Nanobody side chains against an acidic DUF4259 surface

The site on this DUF4259 domain-containing protein from Bacillales is mostly helical and crowded with aspartates and glutamates, with aromatic and aliphatic side chains among them. Carboxylates are costly to take out of water, so a binder must cover this surface without paying more than it gains. All structures and binding effects described here are computed, not measured.

Target sequence: MGTWGTDLWEDDFSCDVQEDWNHFMDEGMAPEKATQLILNEWLVELDDYDDDEERQPYEALLYIAVAALQLENEALQNTVKNKAIQLIDAGGDLPLWEDGDPADYEKRKKVLADFRSQLEKAKAN

Starting nanobody (VHH): EVQLVESGGGLVQPGGSLRLSCAASGFKSNSPQDIGWVRRAPGKGEELVAYLRQIIGYTDYADSVKGRFTISADISKNTAYLQMNSLRVEDTAVYYCAKRDFGRRGSFDHWGQGTLVTVSS

The predicted pose of the binder on its target:
Amino acid sequence: MGTWGTDLWEDDFSCDVQEDWNHFMDEGMAPEKATQLILNEWLVELDDYDDDEERQPYEALLYIAVAALQLENEALQNTVKNKAIQLIDAGGDLPLWEDGDPADYEKRKKVLADFRSQLEKAKAN
Amino acid sequence: EVQLVESGGGLVQPGGSLRLSCAASGFKSNSPQDIGWVRRAPGKGEELVAYLRQIIGYTDYADSVKGRFTISADISKNTAYLQMNSLRVEDTAVYYCAKRDFGRRGSFDHWGQGTLVTVSS
Repeated sequence: MGTWGTDLWEDDFSCDVQEDWNHFMDEGMAPEKATQLILNEWLVELDDYDDDEERQPYEALLYIAVAALQLENEALQNTVKNKAIQLIDAGGDLPLWEDGDPADYEKRKKVLADFRSQLEKAKAN
Repeated sequence: EVQLVESGGGLVQPGGSLRLSCAASGFKSNSPQDIGWVRRAPGKGEELVAYLRQIIGYTDYADSVKGRFTISADISKNTAYLQMNSLRVEDTAVYYCAKRDFGRRGSFDHWGQGTLVTVSS
């Protein structure tokens, strides 16, 4: 996975999710339907991993990205919010940062904590 | 076992047409997402000629084939296609189907064995 910073949207995986979302929004798709299509396809792709430890950080990235996109579009769903918070509390995507600069790991940890707080305060349906 | 199997190659005259198929099997997913067609001509490097991200219907083509080649997929058959029209001698190459598991950029994770297309009078 390519990264160029520690903030949300500064990695290839999250940006690819965002591109799929933006394409659906540009076509006038309802956020709930776009969510269904993205999660169905991306989760099935992640199931092709044999190792749960390799899969889990990417599942966290997926739900964080979808939750952020829903929030930006005033369409946050309780199921997505709760799953994203659960995955952040279980460590999020931090395992992907363990082999890099420790300062980046700590920055990413703070990014996740700040986003978790934002989700907690947000209204969801 | 995960496999990509190309078919449809052969000998064709300039101006002719061929349709290549890429049958995918052994994936838990039932979708040829992030499918590309890559060609390698004798003595040349690899060229990505067509790319499909099926969930959003995104396609991209190399400039050398725009307007002549069309990538498509049939989800029910777990198969991707490359329709090649107005073929030229420079289209002669081994054509590989390739799949990426994440996103639309970077290296492909799965490759077929290739199918030879020869365009010659």

Numbering runs sequentially along each chain, without an antibody scheme. Each mutant is built on and compared with the incumbent, the best design so far. The starting nanobody has no reliably modelled position on the target.

First comes D101N in CDR3, and predicted affinity is maintained. The neutral N101 rests against target Y49, but removing this negative charge near an acidic surface is evidently not enough. The starting design stays.

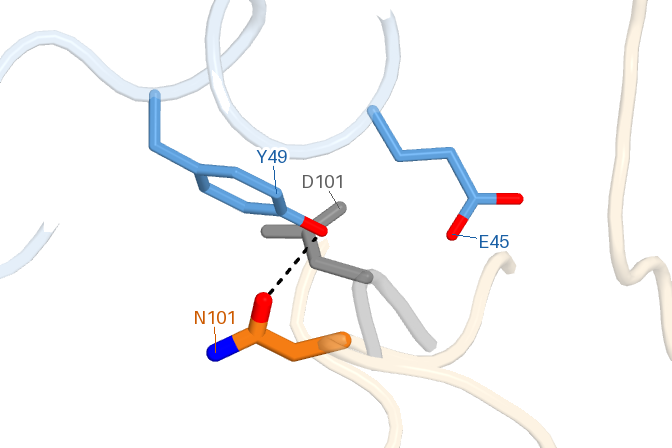
D101N, with the old side chain in gray, the new one in orange and target E45 and Y49 in blue. Only one of the repeated predictions is pictured each time, with dashes for its possible hydrogen bonds; the text counts only contacts that most of the models share.

The I55F/F102L mutant is expected to gain a great deal of affinity. A defined pose emerges, with F55 in CDR2 lying against target D20, F24, L37, I38 and E41. In CDR3, L102 meets target W42 and E45, and its backbone hydrogen-bonds to target Y49. Both plausibly bury nonpolar surface, though the credit cannot be divided between them. This mutant becomes the incumbent.

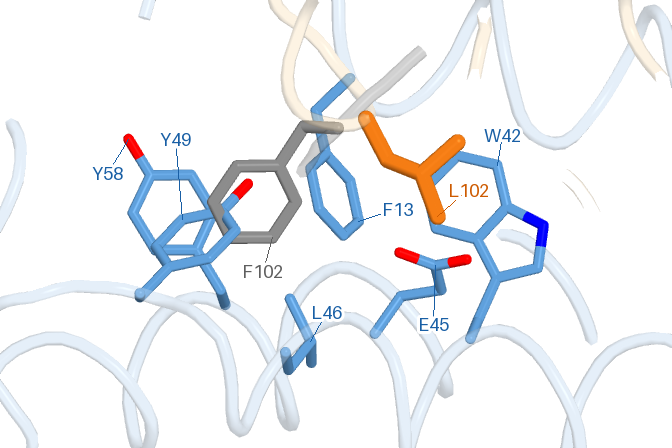
F102L among target F13, W42, E45, L46, Y49 and Y58.

The thing to know about R53K is that it weakens the predicted interaction. R53 in CDR2 forms a salt bridge with target D20, and lysine bridges to both E19 and D20. Binder K28 and L102 gain packing, but the backbone hydrogen bonds from L102 to target Y49 and from G103 to target D16 disappear. Keeping the charge apparently does not keep the fit, and arginine stays.

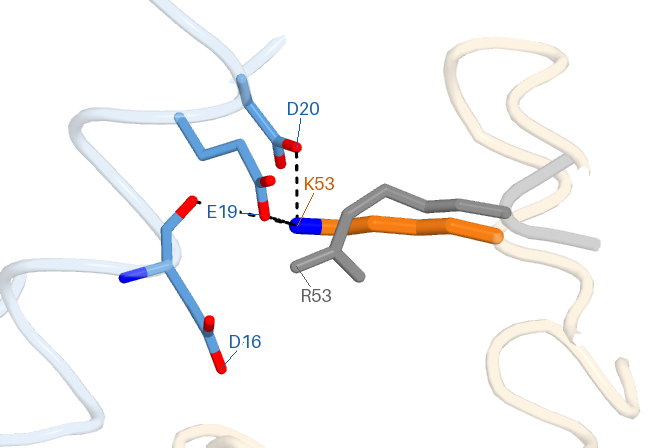
R53K beside target D16, E19 and D20.

With I56L, computed affinity worsens sharply. I56 in CDR2 contacts target D20, H23 and F24, with a backbone hydrogen bond to H23, whereas the leucine mutant cannot be placed with confidence. The side chains are isomers, which suggests that shape matters here beyond hydrophobicity.

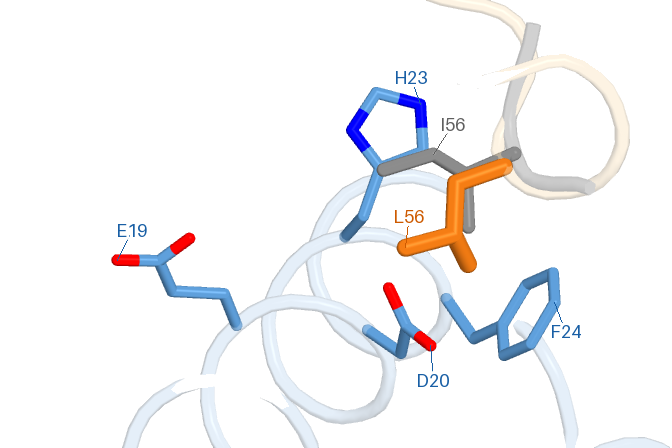
I56L laid onto the earlier design's pose, near target E19, D20, H23 and F24.

The P32V mutant is predicted to keep the incumbent's affinity. Neither residue at this CDR1 position holds a steady contact with the target, which may explain the tolerance. Nearby binder S29 picks up target V44 without evident benefit, and proline is retained.

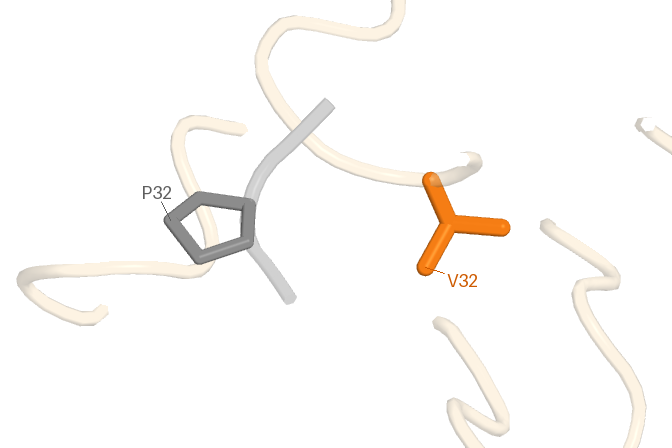
P32V, with the old binder laid onto the new pose and no target residue close enough to draw.

S31H leaves the modelled interaction about where it is. S31 in CDR1 has no lasting target partner, while histidine hydrogen-bonds to target E41, and binder S29 again meets target V44. The new bond may only repay the cost of displacing water. The replacement is not carried forward.

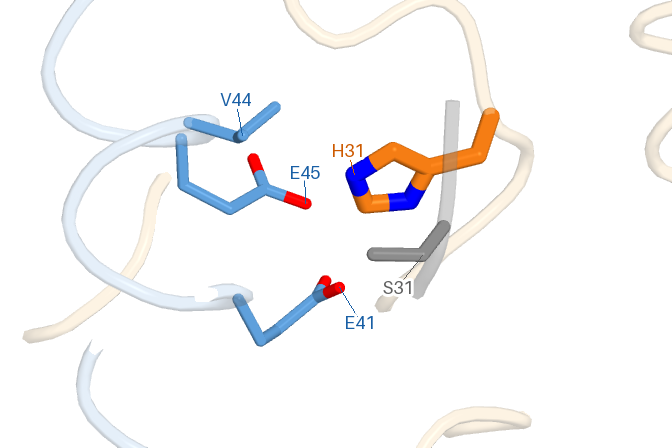
S31H near target E41, V44 and E45, with the old binder laid onto the new pose.

Next is L102V, and predicted affinity improves. Leucine contacts target W42 and E45 and bonds to Y49 through its backbone; valine packs against target F13, W42, E45, L46 and Y49. Binder R53 also gains a salt bridge with target E45. The shorter, beta-branched side chain may seat more snugly in this aromatic patch. V102 joins the incumbent.

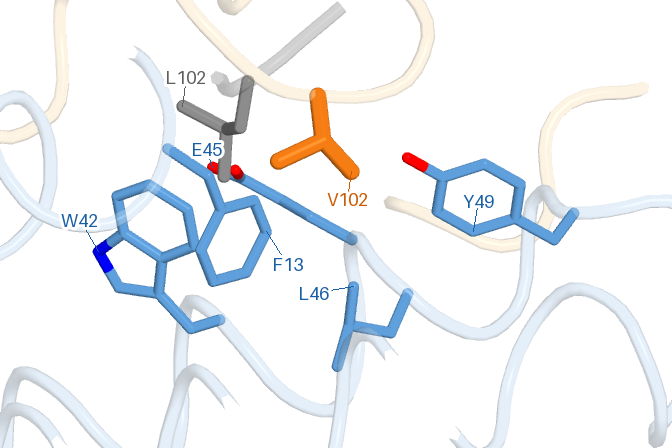
L102V among target F13, W42, E45, L46 and Y49.

The I56T mutant is expected to lose much of its affinity. Threonine retains isoleucine's contacts with target D20 and H23, adding F24 and a backbone hydrogen bond to H23. In CDR1, however, binder F27, K28 and S29 lose contacts with target D48. The local contacts do not explain the loss; a polar group here may shift the whole binder.

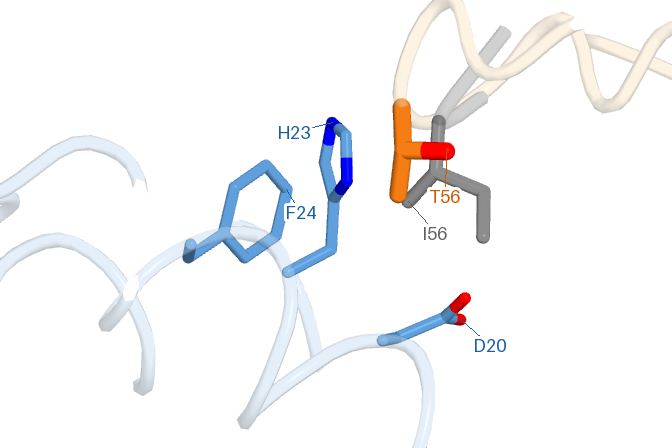
I56T beside target D20, H23 and F24.

I56W/R105K greatly weakens the computed interaction. In the incumbent, I56 lies against target D20 and H23, and R105 in CDR3 packs and pairs with target D12. The mutant has no dependable pose. Tryptophan may be too bulky, in keeping with the sensitivity of position 56, but neither replacement is tested alone.

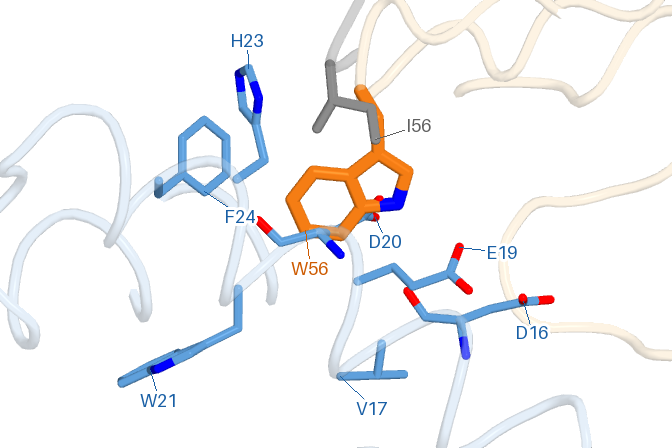
I56W laid onto the earlier design's pose, near target residues including D20, W21, H23 and F24.

For Q33I, predicted affinity worsens. Q33 in CDR1 only grazes target E41 and E45, while isoleucine settles against E45. That places a hydrocarbon beside a carboxylate it cannot hydrogen-bond to, a possible source of the penalty.

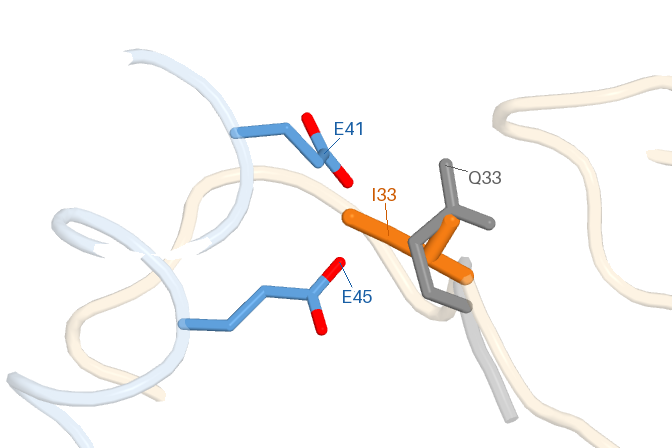
Q33I beside target E41 and E45.

The S29F/R104S mutant is predicted to lose affinity heavily. S29 touches target V44 and hydrogen-bonds to D48 through both side chain and backbone. R104 in CDR3 hydrogen-bonds to target D16 and forms salt bridges with D16, E19 and D20. With both replaced, no convincing pose remains, and either set of lost contacts could be responsible.

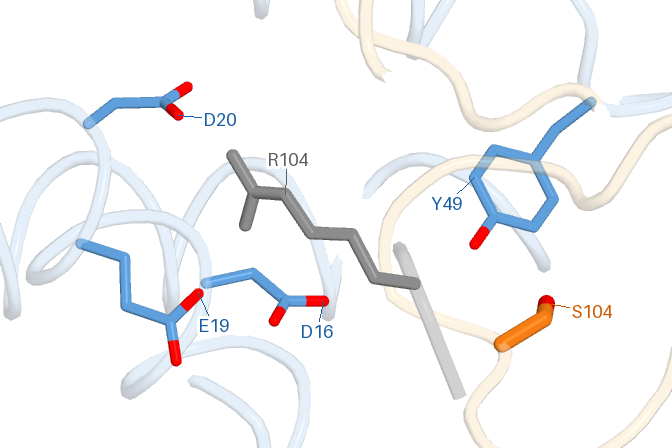
R104S laid onto the earlier design's pose, near target D16, E19, D20 and Y49.

The thing to know about S31D/F55L is that it severely weakens the modelled interaction. Where S31 merely brushes target E41, aspartate brings a like charge close. Leucine at binder position 55 keeps target F24 and E41 but gives up D20, L37 and I38. Binder Q33 gains packing on target E41, while S29 loses a hydrogen bond to target D48. Repulsion and a poorly covered hydrophobic patch may both contribute.

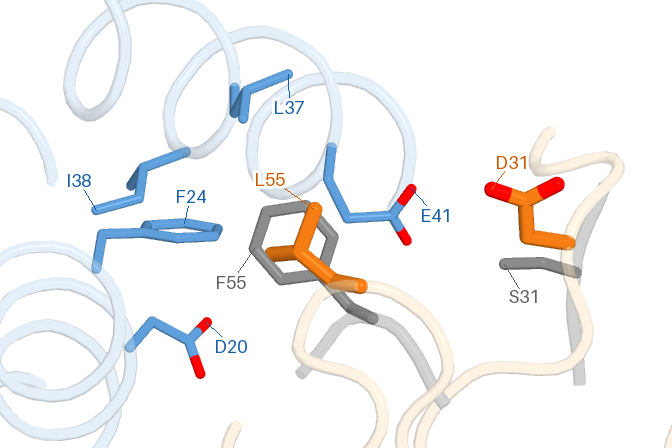
F55L and S31D with target D20, F24, L37, I38 and E41.

With D101P, computed affinity improves. Aspartate makes only glancing contact with target D48, whereas proline rests on target Y49. Binder G103 gains a backbone-to-backbone hydrogen bond with target F13, and R104 reaches target Y58. Asparagine also removes the charge and meets Y49, without benefit, so proline's restraint of the loop may be what counts, although the backgrounds differ. This mutant becomes the incumbent.

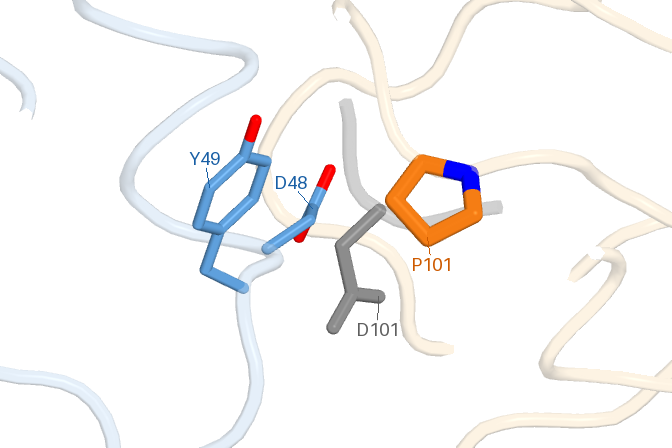
D101P beside target D48 and Y49.

The Q33R mutant is expected to lose affinity. Arginine trades glutamine's contact with target E45 for packing and a salt bridge with E41. Meanwhile binder P101 comes off target Y49, and the backbone bonds from V102 to target Y49 and from G103 to target D16 go. The new ion pair seems to come at the expense of CDR3.

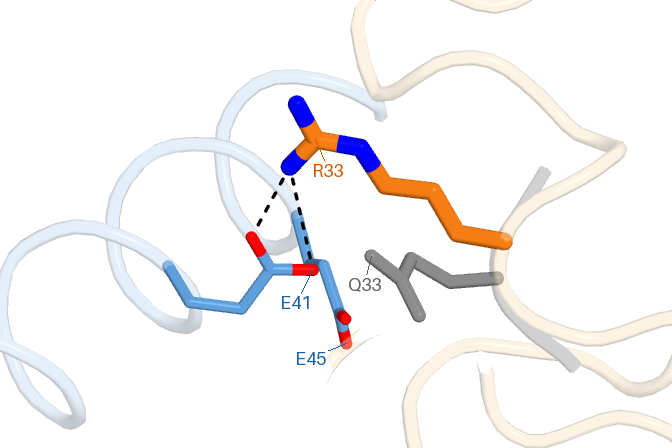
Q33R beside target E41 and E45.

R53K/V102L weakens the predicted interaction by a wide margin. Lysine again pairs with target E19 as well as D20. Leucine keeps valine's contacts in this incumbent, target W42 and E45, but lacks its backbone bond to Y49. Binder D34 no longer sits near the like charge of target E45, yet that relief does not rescue the pair.

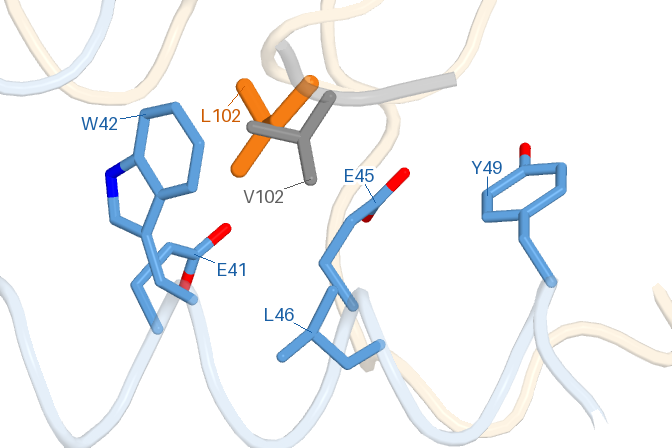
V102L among target E41, W42, E45, L46 and Y49.

With R53K alone on this incumbent, predicted affinity worsens sharply. Despite the added bridge to target E19 alongside D20, binder F27 loses target D48, P101 loses target Y49, and G103 loses its backbone bond to target D16. Lysine is thus enough for a large loss, perhaps because arginine's longer, flat-ended side chain holds the binder in a better position.

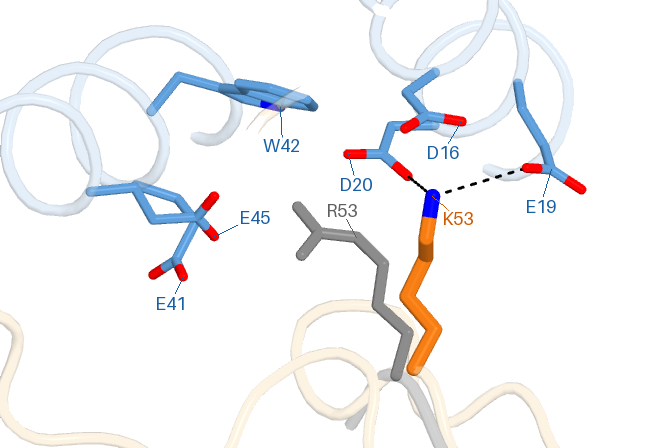
R53K with target D16, E19, D20, E41, W42 and E45.

The V102P mutant is predicted to lose affinity. Proline still contacts target W42 and E45 and leans on Y49, but valine's backbone hydrogen bond to Y49 is absent. Proline has no amide hydrogen and restricts the backbone, and either could account for this.

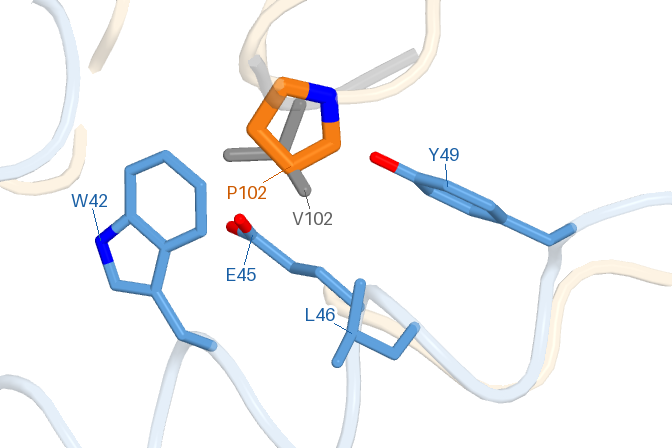
V102P among target W42, E45, L46 and Y49.

Q33R/R53K greatly weakens the computed interaction. R33 moves from glutamine's partner, target E45, to a salt bridge with E41, and K53 adds target E19 to D20. Binder K28 meets target D48 and pairs with D50, while D34 escapes target E45. Yet P101 again loses target Y49, and G103 its bond to target D16. Better charge pairing apparently cannot make up for a less well seated CDR3.

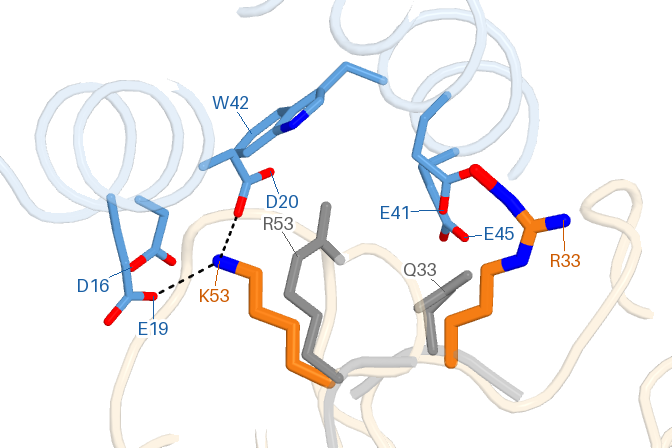
R53K and Q33R with target D16, E19, D20, E41, W42 and E45.

The best design overall carries I55F/D101P/F102V. It is predicted to bind far better than the start, with moderate confidence in the modelled interface.

Final sequence: EVQLVESGGGLVQPGGSLRLSCAASGFKSNSPQDIGWVRRAPGKGEELVAYLRQFIGYTDYADSVKGRFTISADISKNTAYLQMNSLRVEDTAVYYCAKRPVGRRGSFDHWGQGTLVTVSS

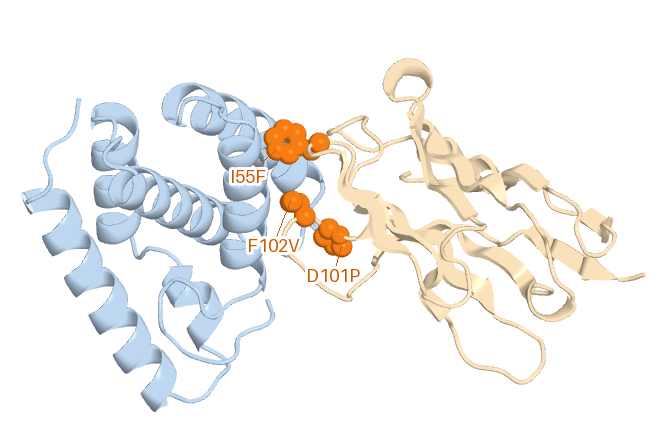
The final complex, with the target in pale blue, the binder in pale orange and side chains that differ from the start as orange spheres.

The predictions favor closely fitted nonpolar side chains on the hydrophobic patches among the target's acids. In CDR2, that means an aromatic F55 over target F24, L37 and I38, and specifically isoleucine at 56, beside target H23. In CDR3, it means P101 on target Y49 and a compact V102 on target W42, with the backbone of V102 and G103 free to hydrogen-bond. Around these, binder R53 pairs with target D20, R100 with target D16, and R105 with target D16 and E19. Binder R104 lies on target Y49 and Y58, and F27, K28 and S29 hold target D48.

The predictions disfavor lysine at binder position 53, leucine or threonine at 56, isoleucine or arginine at 33, and leucine or proline at 102, as well as an acid at 31 combined with a smaller residue at 55. Even on so acidic a target, added salt bridges are a poor predicted trade when CDR3 loses its packing or backbone hydrogen bonds.